# Reading an antibody interface on a Clostridium HNH endonuclease

The antibody Fv in this study covered a highly charged surface of helices and loops on an HNH endonuclease from Clostridium. Its heavy chain faced a mostly acidic patch, while its light chain lay across mixed charges and reached a loop bearing a tryptophan.

Target sequence: MEQCKVCGKNLDIKVHDIIKRNQCSVMSQAPINKVCLCSKHSRYALDVRSKLYLQKKLFKLFSKKYYHKDEIEQLLRIDREDVDNLVRNLNWKKEGYENMEIIKTCMGGILYAK

Starting Fv: VH: DVQLQESGPSLVKPSQTLSLTCSVTGDSITSGSWSWIRKFPGNRLEYMGFVKSSGNTYYNPSLKSRISITRDTSKNQYYLDLNSVTTEDTATYYCANLSRGYWGQGTLVTVSA VL: DIVLTQSPATLSVTPGNSVSLSCRASQSIRTSLHWYQQKSHESPRLLIKYANKLESGIPSRFSGSGSGTDFTLSINSVETEDFGMYFCQQDNSYPRTFGGGTKLEIK

Predicted starting complex, target first:
């Protein structure tokens, strides 16, 4: 049952992206980037609170220091082509891509302060 | 349990279209990237292309306009069409999802007059 | 296209000895290099992903190393079941490409 993230009601629910396509196009494909909001609370998707909420989930999801592309694909539930786009400009190591660089890129290039 | 199974003719005449079906069970083709790969006599492997979750395709430039990969999501099947085949297209054809580690058993297709 | 050059083309070995197989990329593929084994009449079997990550169910006598352009598959104490073809494969760039293979055969 789809419920508004802010008020918990289930009327007039629409799905919104927290990180917009112009901030990180890959995140438009990622389920973790979606939030259900009623019409009354649609502005939450623009609010810094939604960014902090997503960022917290990403830190929990990417708790390991390094990830290879197949792990990123599975965790974000996106196609490999989107993973290739996400990591295209990231520094790499033998262990993979650093979690903080992945999270920062998912957040549109910045990390949000509380 | 995920299974990929190729089906189609084992013999195709030159200049005809080679058409193969991959039947997928245990996973949905509406998610992920679903590929065709072939192995030539002499053990050379070639990645032919894929169809991804959006329905968009990628084709190896070596195959140019000869290749078409399509799908029928209601049947959970995806397809290879390779036009204007020659004897050089004789190979074992595999359907695969490499990122998820799925391979079909492969089917040998011989192109011969 | 990224060319993967495998050497040697054929490697003859007595069971119990150790071997190393080389895969060299024509340009950096970072760590996006994967190793497959293919025995006669079978589908390719993934052994190692991302240069050095052993797949579940693959014996620990298999290991991998390298990054950038130079990669190695090592088999410590070859067993009779290990004979067959070995391919490297890259997915750093499209089209994805395979190496020409190394045939591991009994001496």
């Amino acid at each position: 049952m789809e419920q508004c993230k802010v008020c918990g009601k289930n009327l007039d629910i629409k799905v919104h992206d927290i990180i917009k396509r112009n901030q990180c196009s890959v995140m438009s494909q990622a389920p973790i980037n979606k939030v259900c909001l009623c019409s009354k609370h649609s502005r939450y998707a623009l609010d810094v609170r939604s960014k902090l909420y997503l960022q917290k989930k990403l830190f929990k999801l990417f708790s390991k220091k390094y990830y290879h592309k197949d792990e990123i694909e599975q965790l974000l539930r996106i196609d490999r082509e989107d993973v290739d786009n996400l990591v295209r400009n990231l520094n790499w190591k033998k262990e993979g891509y650093e979690n903080m660089e992945i999270i920062k890129t998912c957040m549109g290039g910045i990390l949000y302060a509380k | 349990d995920v299974q990929l199974q190729e089906s189609g003719p084992s013999l195709v005449k030159p200049s005809q279209t080679l058409s193969l079906t991959c039947s997928v069970t245990g996973d949905s083709i509406t998610s992920g990237s679903w590929s065709w790969i072939r192995k030539f006599p002499g053990n050379r492997l070639e990645y032919m292309g894929f169809v991804k979750s959006s329905g968009n395709t990628y084709y190896n430039p070596s195959l140019k306009s000869r290749i078409s990969i399509t799908r029928d999501t209601s049947k959970n099947q995806y397809y290879l069409d390779l036009n204007s085949v020659t004897t050089e297209d004789t190979a074992t054809y595999y359907c695969a999802n490499l990122s998820r580690g799925y391979w079909g058993q492969g089917t040998l297709v011989t192109v011969s007059a | 296209d990224i060319v993967l050059t495998q050497s040697p083309a054929t490697l003859s070995v007595t069971p119990g000895n150790s071997v190393s197989l080389s895969c060299r990329a024509s340009q950096s593929i970072r760590t996006s290099l994967h190793w497959y084994q293919q025995k006669s009449h079978e589908s390719p079997r993934l052994l190692i992903k991302y240069a050095n990550k052993l797949e579940s169910g693959i014996p620990s006598r298999f290991s991998g190393s390298g990054s950038g352009t130079d990669f190695t598959l090592s088999i410590n104490s070859v067993e009779t079941e290990d004979f067959g073809m070995y391919f490297c494969q890259q997915d750093n760039s499209y089209p994805r490409t395979f190496g020409g293979g190394t045939k591991l055969e009994i001496k």

Residues are numbered sequentially along each chain, not by an antibody convention. Those marked heavy or light belong to the binder. At the start, the heavy chain met target E73, D79 and E81, and the light chain met target H68 through E71, R80, E81 and the region around W92.

All structures and outcomes here were computed predictions, and none was measured in a laboratory. Each round made one or two substitutions in the template, meaning the best design up to that point.

## The acidic patch and its neighbors

Round 1 combined heavy S99H in CDR-H3 with light K53G in CDR-L2, and the calculation strongly disfavored the pair. Heavy S99 had hydrogen-bonded to target E73, while light K53 had rested against target H68 and formed a salt bridge with E71. The variant could not be placed reliably on the target. A bulky ring may have fitted poorly, or the lost positive charge may have mattered, but the effects could not be separated.

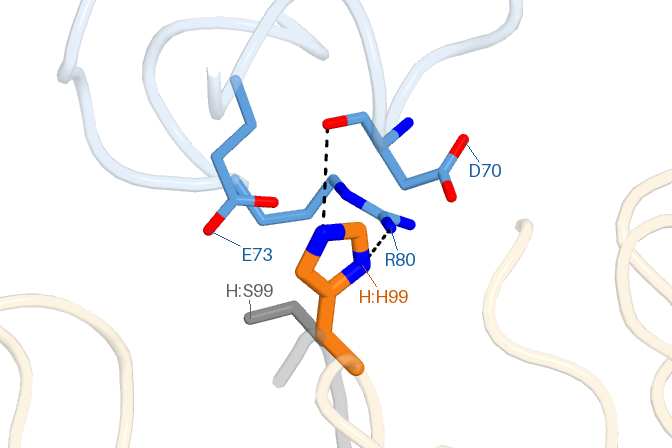
Heavy S99H is shown near target D70, E73 and R80, with the old side chain in gray, the new one in orange and target residues in blue. Here and below, any dashes link polar atoms that lie close in one sampled model; a bond that most other predictions lack is treated as absent in the text.

In round 2, heavy S53Q in CDR-H2 was strongly disfavored. The serine had hydrogen-bonded to target D79 through both its backbone and its hydroxyl. Glutamine can also donate hydrogen bonds, but its polar group sits farther from the backbone, which probably spoiled this compact arrangement. No dependable pose emerged to check that idea.

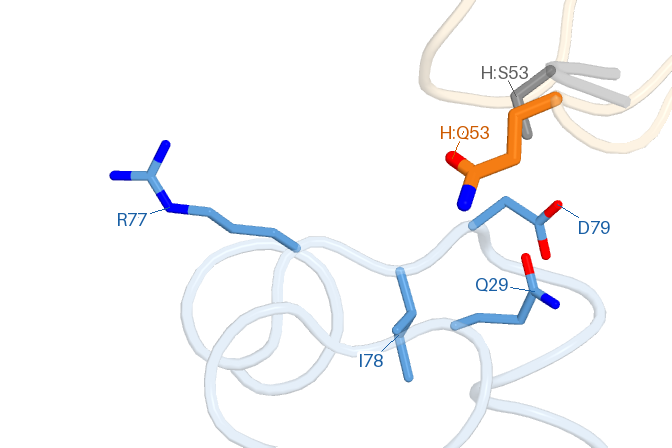
Heavy S53Q is shown with target Q29, R77, I78 and D79.

## Light-chain loops at target K69, R80 and W92

Round 3 paired light R30L with light S32E, both in CDR-L1, and the calculation disfavored them by a wide margin. The arginine had hydrogen-bonded to the backbone of target V87 and R88 and to Y97, while lying against W92. The serine had hydrogen-bonded to target K69. A leucine side chain cannot make hydrogen bonds, whereas glutamate might in principle suit a lysine. With no trustworthy pose, neither substitution could be judged separately.

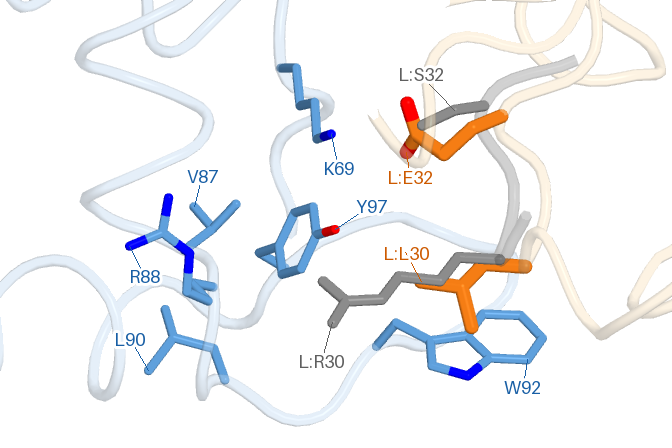
Light R30L and S32E are shown with target K69, V87, R88, W92 and Y97.

Heavy S99N and light D91E, tried together in round 4, were also heavily disfavored. Light D91, in CDR-L3, had formed salt bridges with target K69 and R80 and a backbone hydrogen bond to K69. Heavy S99 had engaged target E73. Both substitutions kept polar character while adding size, yet the variant had no well-defined placement.

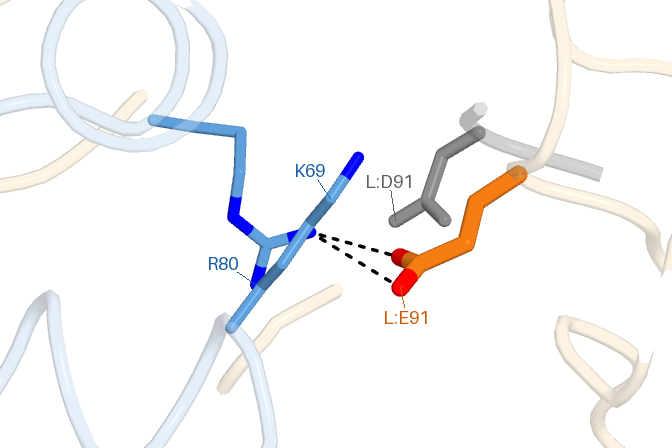
Light D91E is shown beside target K69 and R80.

Round 5 introduced light R30K and light K53I, a combination the calculation strongly disfavored. Lysine preserved the charge at light position 30 but lacked the flat, branched group with which arginine had reached the target backbone and Y97. Isoleucine could not replace the salt bridge from light K53 to target E71. Either loss could have contributed, and the new contacts remained uncertain.

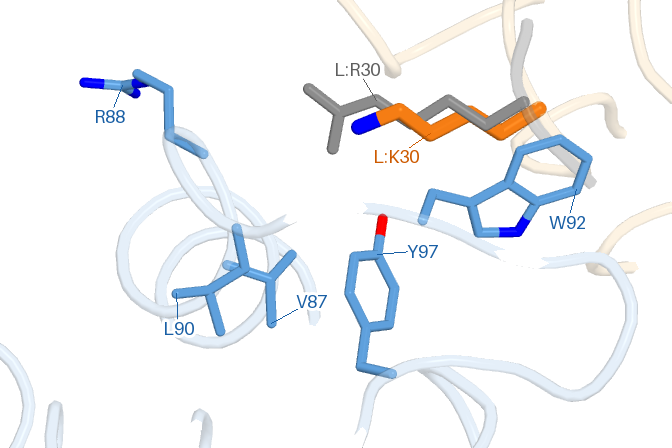
Light R30K is shown with target V87, R88, L90, W92 and Y97.

In round 6, light D91E alone was strongly disfavored. This substitution was therefore sufficient for a loss like that of round 4, leaving the effect of heavy S99N unknown. Again no reliable pose was found. Since the charge was unchanged, the likely problem was geometry: an extra methylene could have carried the carboxylate out of position between target K69 and R80.

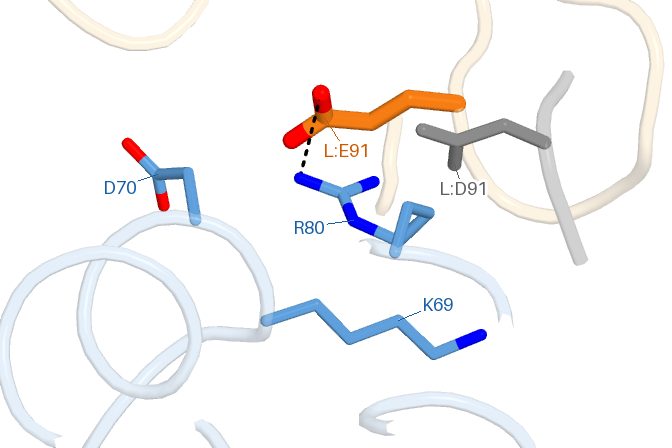
Light D91E is shown with target K69, D70 and R80.

## Around target D70, D79 and E81

Round 7 made heavy G32Y in CDR-H1, which the calculation disfavored. The glycine backbone had hydrogen-bonded to target D79, whereas the tyrosine lay against target Q74 without that bond. The new packing apparently did not repay the loss of a close backbone approach to the acidic patch.

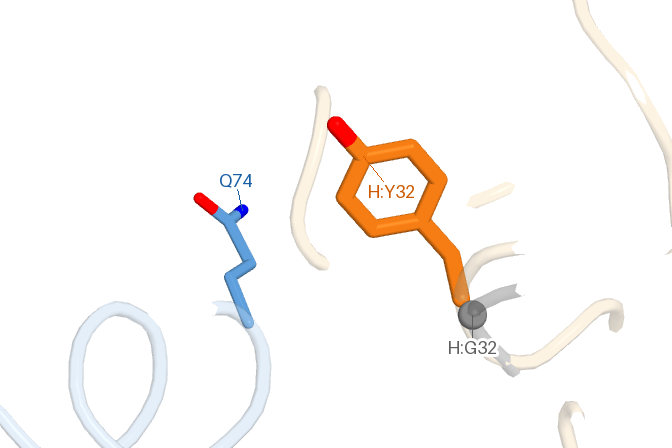
Heavy G32Y is shown near target Q74, with the old binder laid onto the new pose.

Round 8 joined heavy S99Y to light Y94R in CDR-L3 and was sharply disfavored. The original residues had hydrogen-bonded to target E73 and E81, respectively. An arginine near a glutamate looks attractive, but charge helps only if the side chain fits, and the tyrosine at heavy position 99 added considerable bulk. The predicted complex was too uncertain to show which mattered.

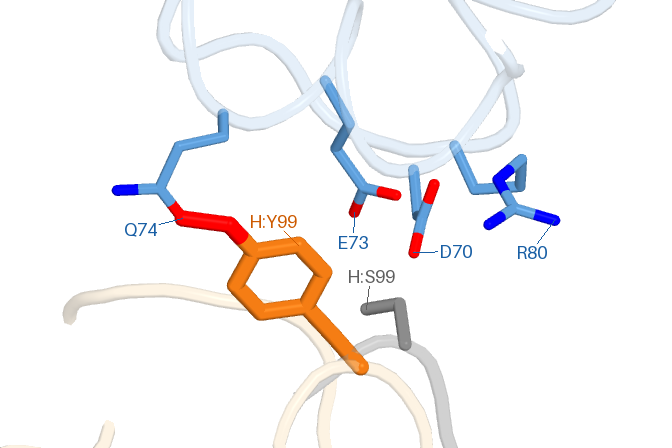
Heavy S99Y is shown with target D70, E73, Q74 and R80.

For round 9, light K49A in the framework accompanied light Y50R in CDR-L2, and the calculation strongly disfavored the result. The lysine had formed a salt bridge with target D70. The tyrosine had covered target H68, K69 and D70 and hydrogen-bonded to the D70 backbone. In effect, the pair moved a positive charge along by one position and removed an aromatic surface. That may have cost both packing and charge pairing, although no firm pose was available.

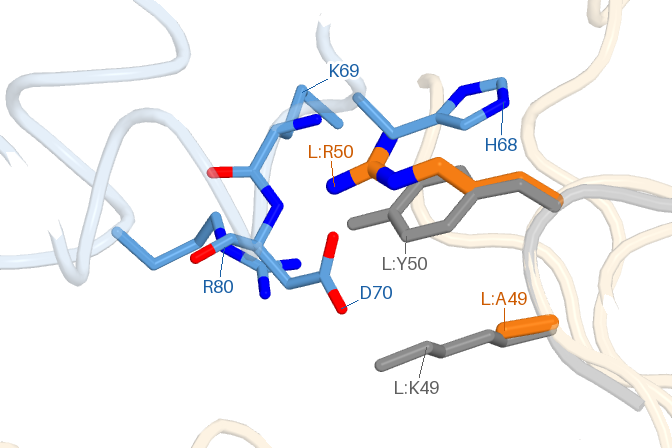
Light Y50R and K49A are shown with target H68, K69, D70 and R80, with the variant laid onto the earlier design's pose.

Heavy S53G, in round 10, was disfavored by a large margin. Glycine removed the hydroxyl that had bonded to target D79 and may have loosened the loop, and the Fv could not be positioned with confidence. Together with round 2, this suggested that the site needed a short polar side chain, since both lengthening and removing it fared badly.

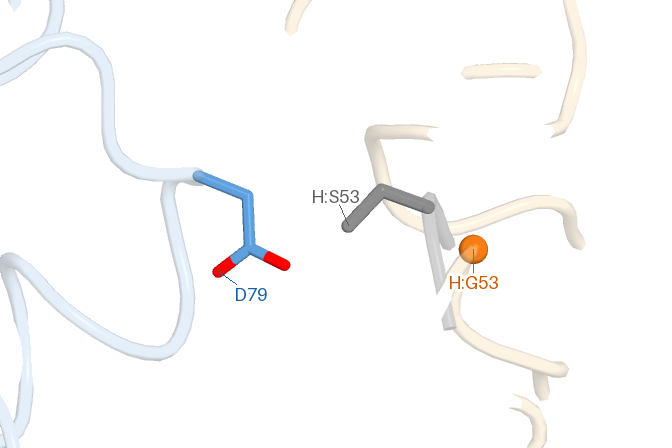
Heavy S53G is shown beside target D79.

Round 11 made heavy K52R in CDR-H2, and the calculation strongly favored it. The lysine had only grazed target D79 and E81. Arginine formed salt bridges with target D79 and D82 and packed against E81. Its charge was the same, so the gain probably came from its longer reach and broad guanidinium group, which can span neighboring carboxylates. This variant became the template.

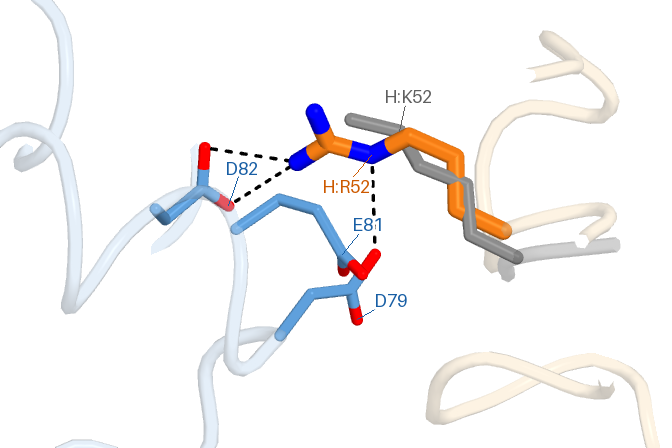
Heavy K52R is shown with target D79, E81 and D82.

## CDR-L1 and CDR-H3

In round 12, light R30K alone was strongly disfavored against the new template. Lysine still lay against target W92, but the hydrogen bonds to the V87 backbone and Y97 disappeared. A salt bridge regained between light K53 and target E71 did not compensate. Positive charge and packing thus seemed insufficient at light position 30 without arginine's arrangement of hydrogen-bond donors.

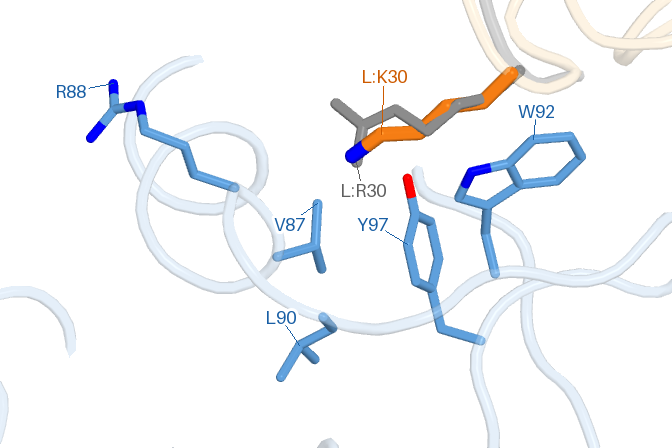
Light R30K is shown among target V87, R88, L90, W92 and Y97.

Round 13 placed heavy G101Y in CDR-H3, a substitution the calculation favored. Glycine had made no consistent contact, whereas tyrosine reached target D70 with a hydrogen bond. Nearby, heavy S99 gained a backbone hydrogen bond to target R80. Light Y94 exchanged a hydrogen bond to target D84 for hydrogen bonding and packing with E81, against which heavy R52 no longer packed. The benefit may have come from both the new contact and these adjustments. Heavy G101Y joined heavy K52R in the template.

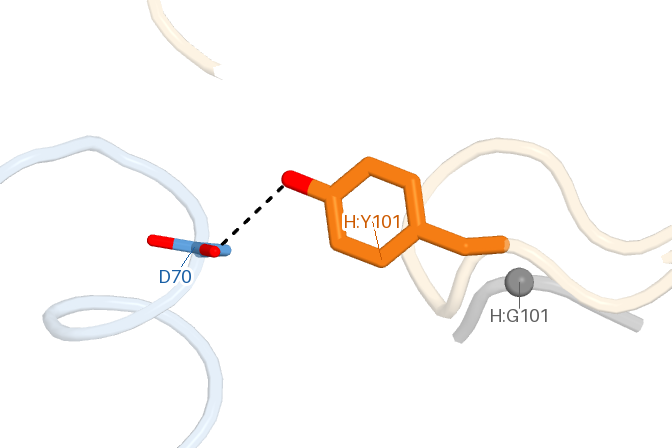
Heavy G101Y is shown beside target D70.

Heavy S99D followed in round 14 and was heavily disfavored. The serine had hydrogen-bonded to target E73, and had also packed against R80 and made a backbone hydrogen bond to it. Aspartate would have put a negative charge beside target E73 in place of a hydrogen-bond donor. Repulsion was a plausible cause, though no credible pose emerged. More generally, every replacement tried here was larger than serine, so space may also have been limiting.

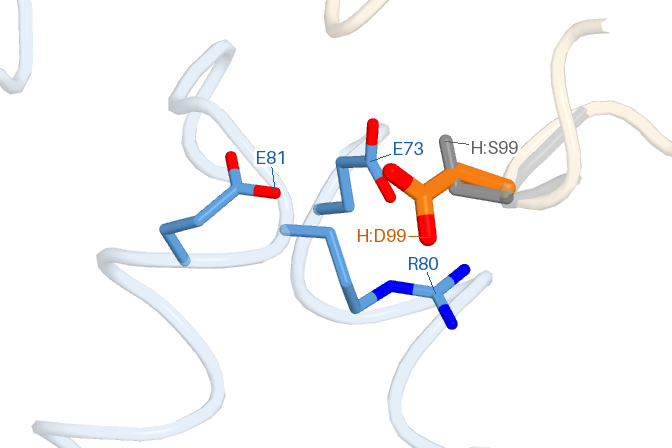
Heavy S99D is shown with target E73, R80 and E81, with the variant laid onto the earlier design's pose.

## The light-chain surface around target K69

Round 15 combined light S28R in CDR-L1 with light Y50W, and the calculation disfavored the pair. The serine had brushed target W92, and arginine found no lasting partner. Tryptophan kept the packing on target H68, K69 and D70 and hydrogen-bonded to D70, but it packed against R80 where tyrosine had made a hydrogen bond.

Elsewhere, heavy S53 lost its backbone bond to target D79, and light R30 lost its bonds to the backbone of target V87 and R88. Heavy R52 regained packing on target E81, while light R96 came near the like charge of target R80. These scattered changes suggested a shift across the interface, which could not be assigned to either substitution alone.

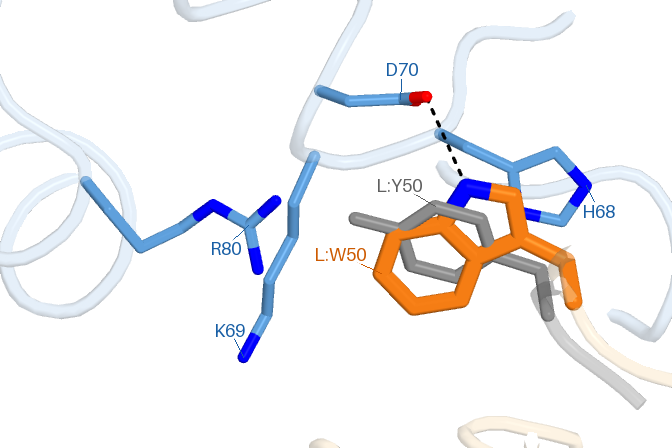
Light Y50W is shown with target H68, K69, D70 and R80.

In round 16, light N92I in CDR-L3 was strongly disfavored. The asparagine had made only marginal contact with target K69, and the variant had no reliable placement. The contacts did not explain so large an effect.

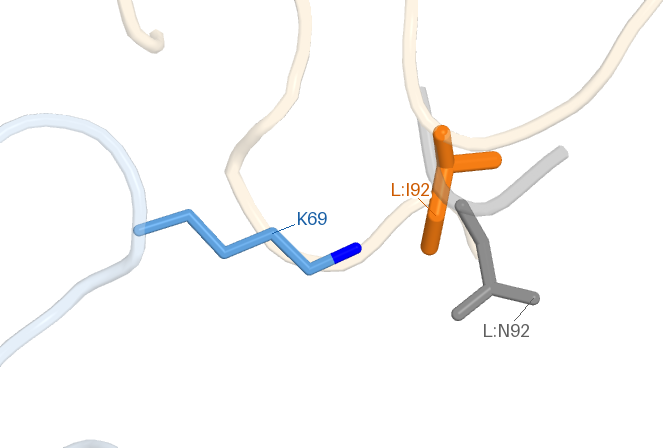
Light N92I is shown near target K69.

Round 17 brought light T31S and light S32D together in CDR-L1, and the calculation favored them. Threonine had packed against target W92 and K94, whereas the smaller serine only skimmed that loop. Light S32 had by then been barely in reach of target K69, and aspartate formed a salt bridge with it. The design improved even though light R96 approached the like charge of target R80.

The salt bridge was a plausible source of the gain, but neither substitution was tested alone. The glutamate tried at light position 32 in round 3 may have been too long, or its effect may have been masked by light R30L. Both new substitutions entered the template.

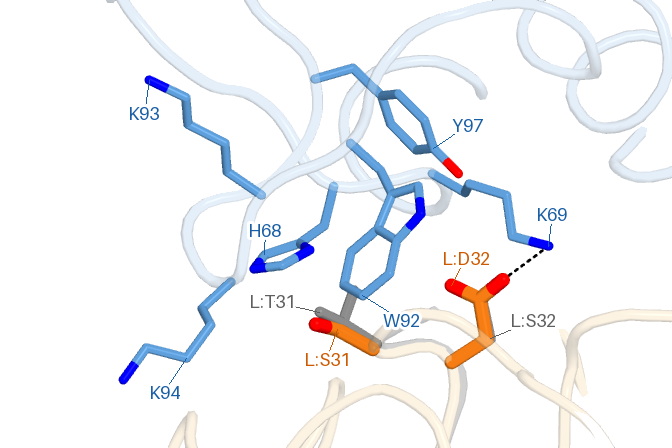
Light T31S and S32D are shown with target K69, W92, K93 and K94.

## The interface as a whole

The best design overall carried heavy K52R, heavy G101Y, light T31S and light S32D. The calculation strongly favored it over the starting Fv and predicted its interface with confidence.

Final Fv: VH: DVQLQESGPSLVKPSQTLSLTCSVTGDSITSGSWSWIRKFPGNRLEYMGFVRSSGNTYYNPSLKSRISITRDTSKNQYYLDLNSVTTEDTATYYCANLSRYYWGQGTLVTVSA VL: DIVLTQSPATLSVTPGNSVSLSCRASQSIRSDLHWYQQKSHESPRLLIKYANKLESGIPSRFSGSGSGTDFTLSINSVETEDFGMYFCQQDNSYPRTFGGGTKLEIK

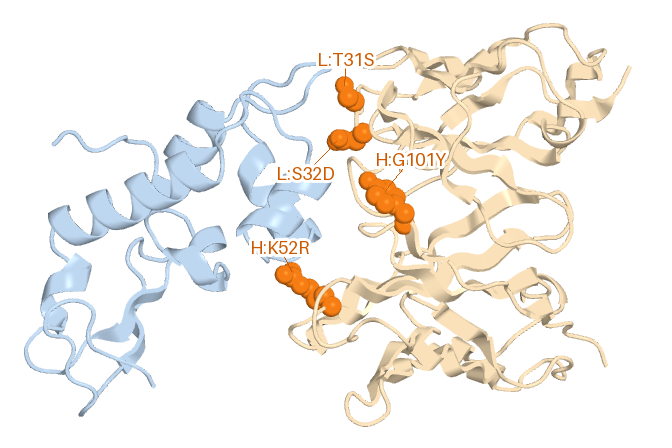
The whole final complex is shown with the target in pale blue, the binder in pale orange and the side chains that differ from the start as orange spheres.

On the heavy chain, the predictions favored hydrogen-bond donors of the appropriate reach for the target's acidic residues. Arginine at heavy 52 spanned target D79 and D82, and tyrosine at heavy 101 reached target D70. Small residues suited the close approaches: glycine at heavy 32 and serine at heavy 53 for target D79, and serine at heavy 99 for target E73 and R80. Heavy S33, heavy F50 and light Y94 met target E81, though none was tested individually.

On the light chain, the predictions favored short acidic side chains facing the target's basic residues, with light D91 at target R80 and light D32, introduced alongside light S31, at target K69. Light position 30 called for arginine to hydrogen-bond around target W92. The best design also kept light K49 against target D70 and the ring of light Y50 over target H68 through D70.

The predictions argued against bulk at heavy 32, lengthening or removing the side chain at heavy 53, an acid at heavy 99 and isoleucine at light 92. They also warned against treating like charges as interchangeable: this surface favored arginine over lysine at heavy 52 and light 30, and aspartate over glutamate at light 91.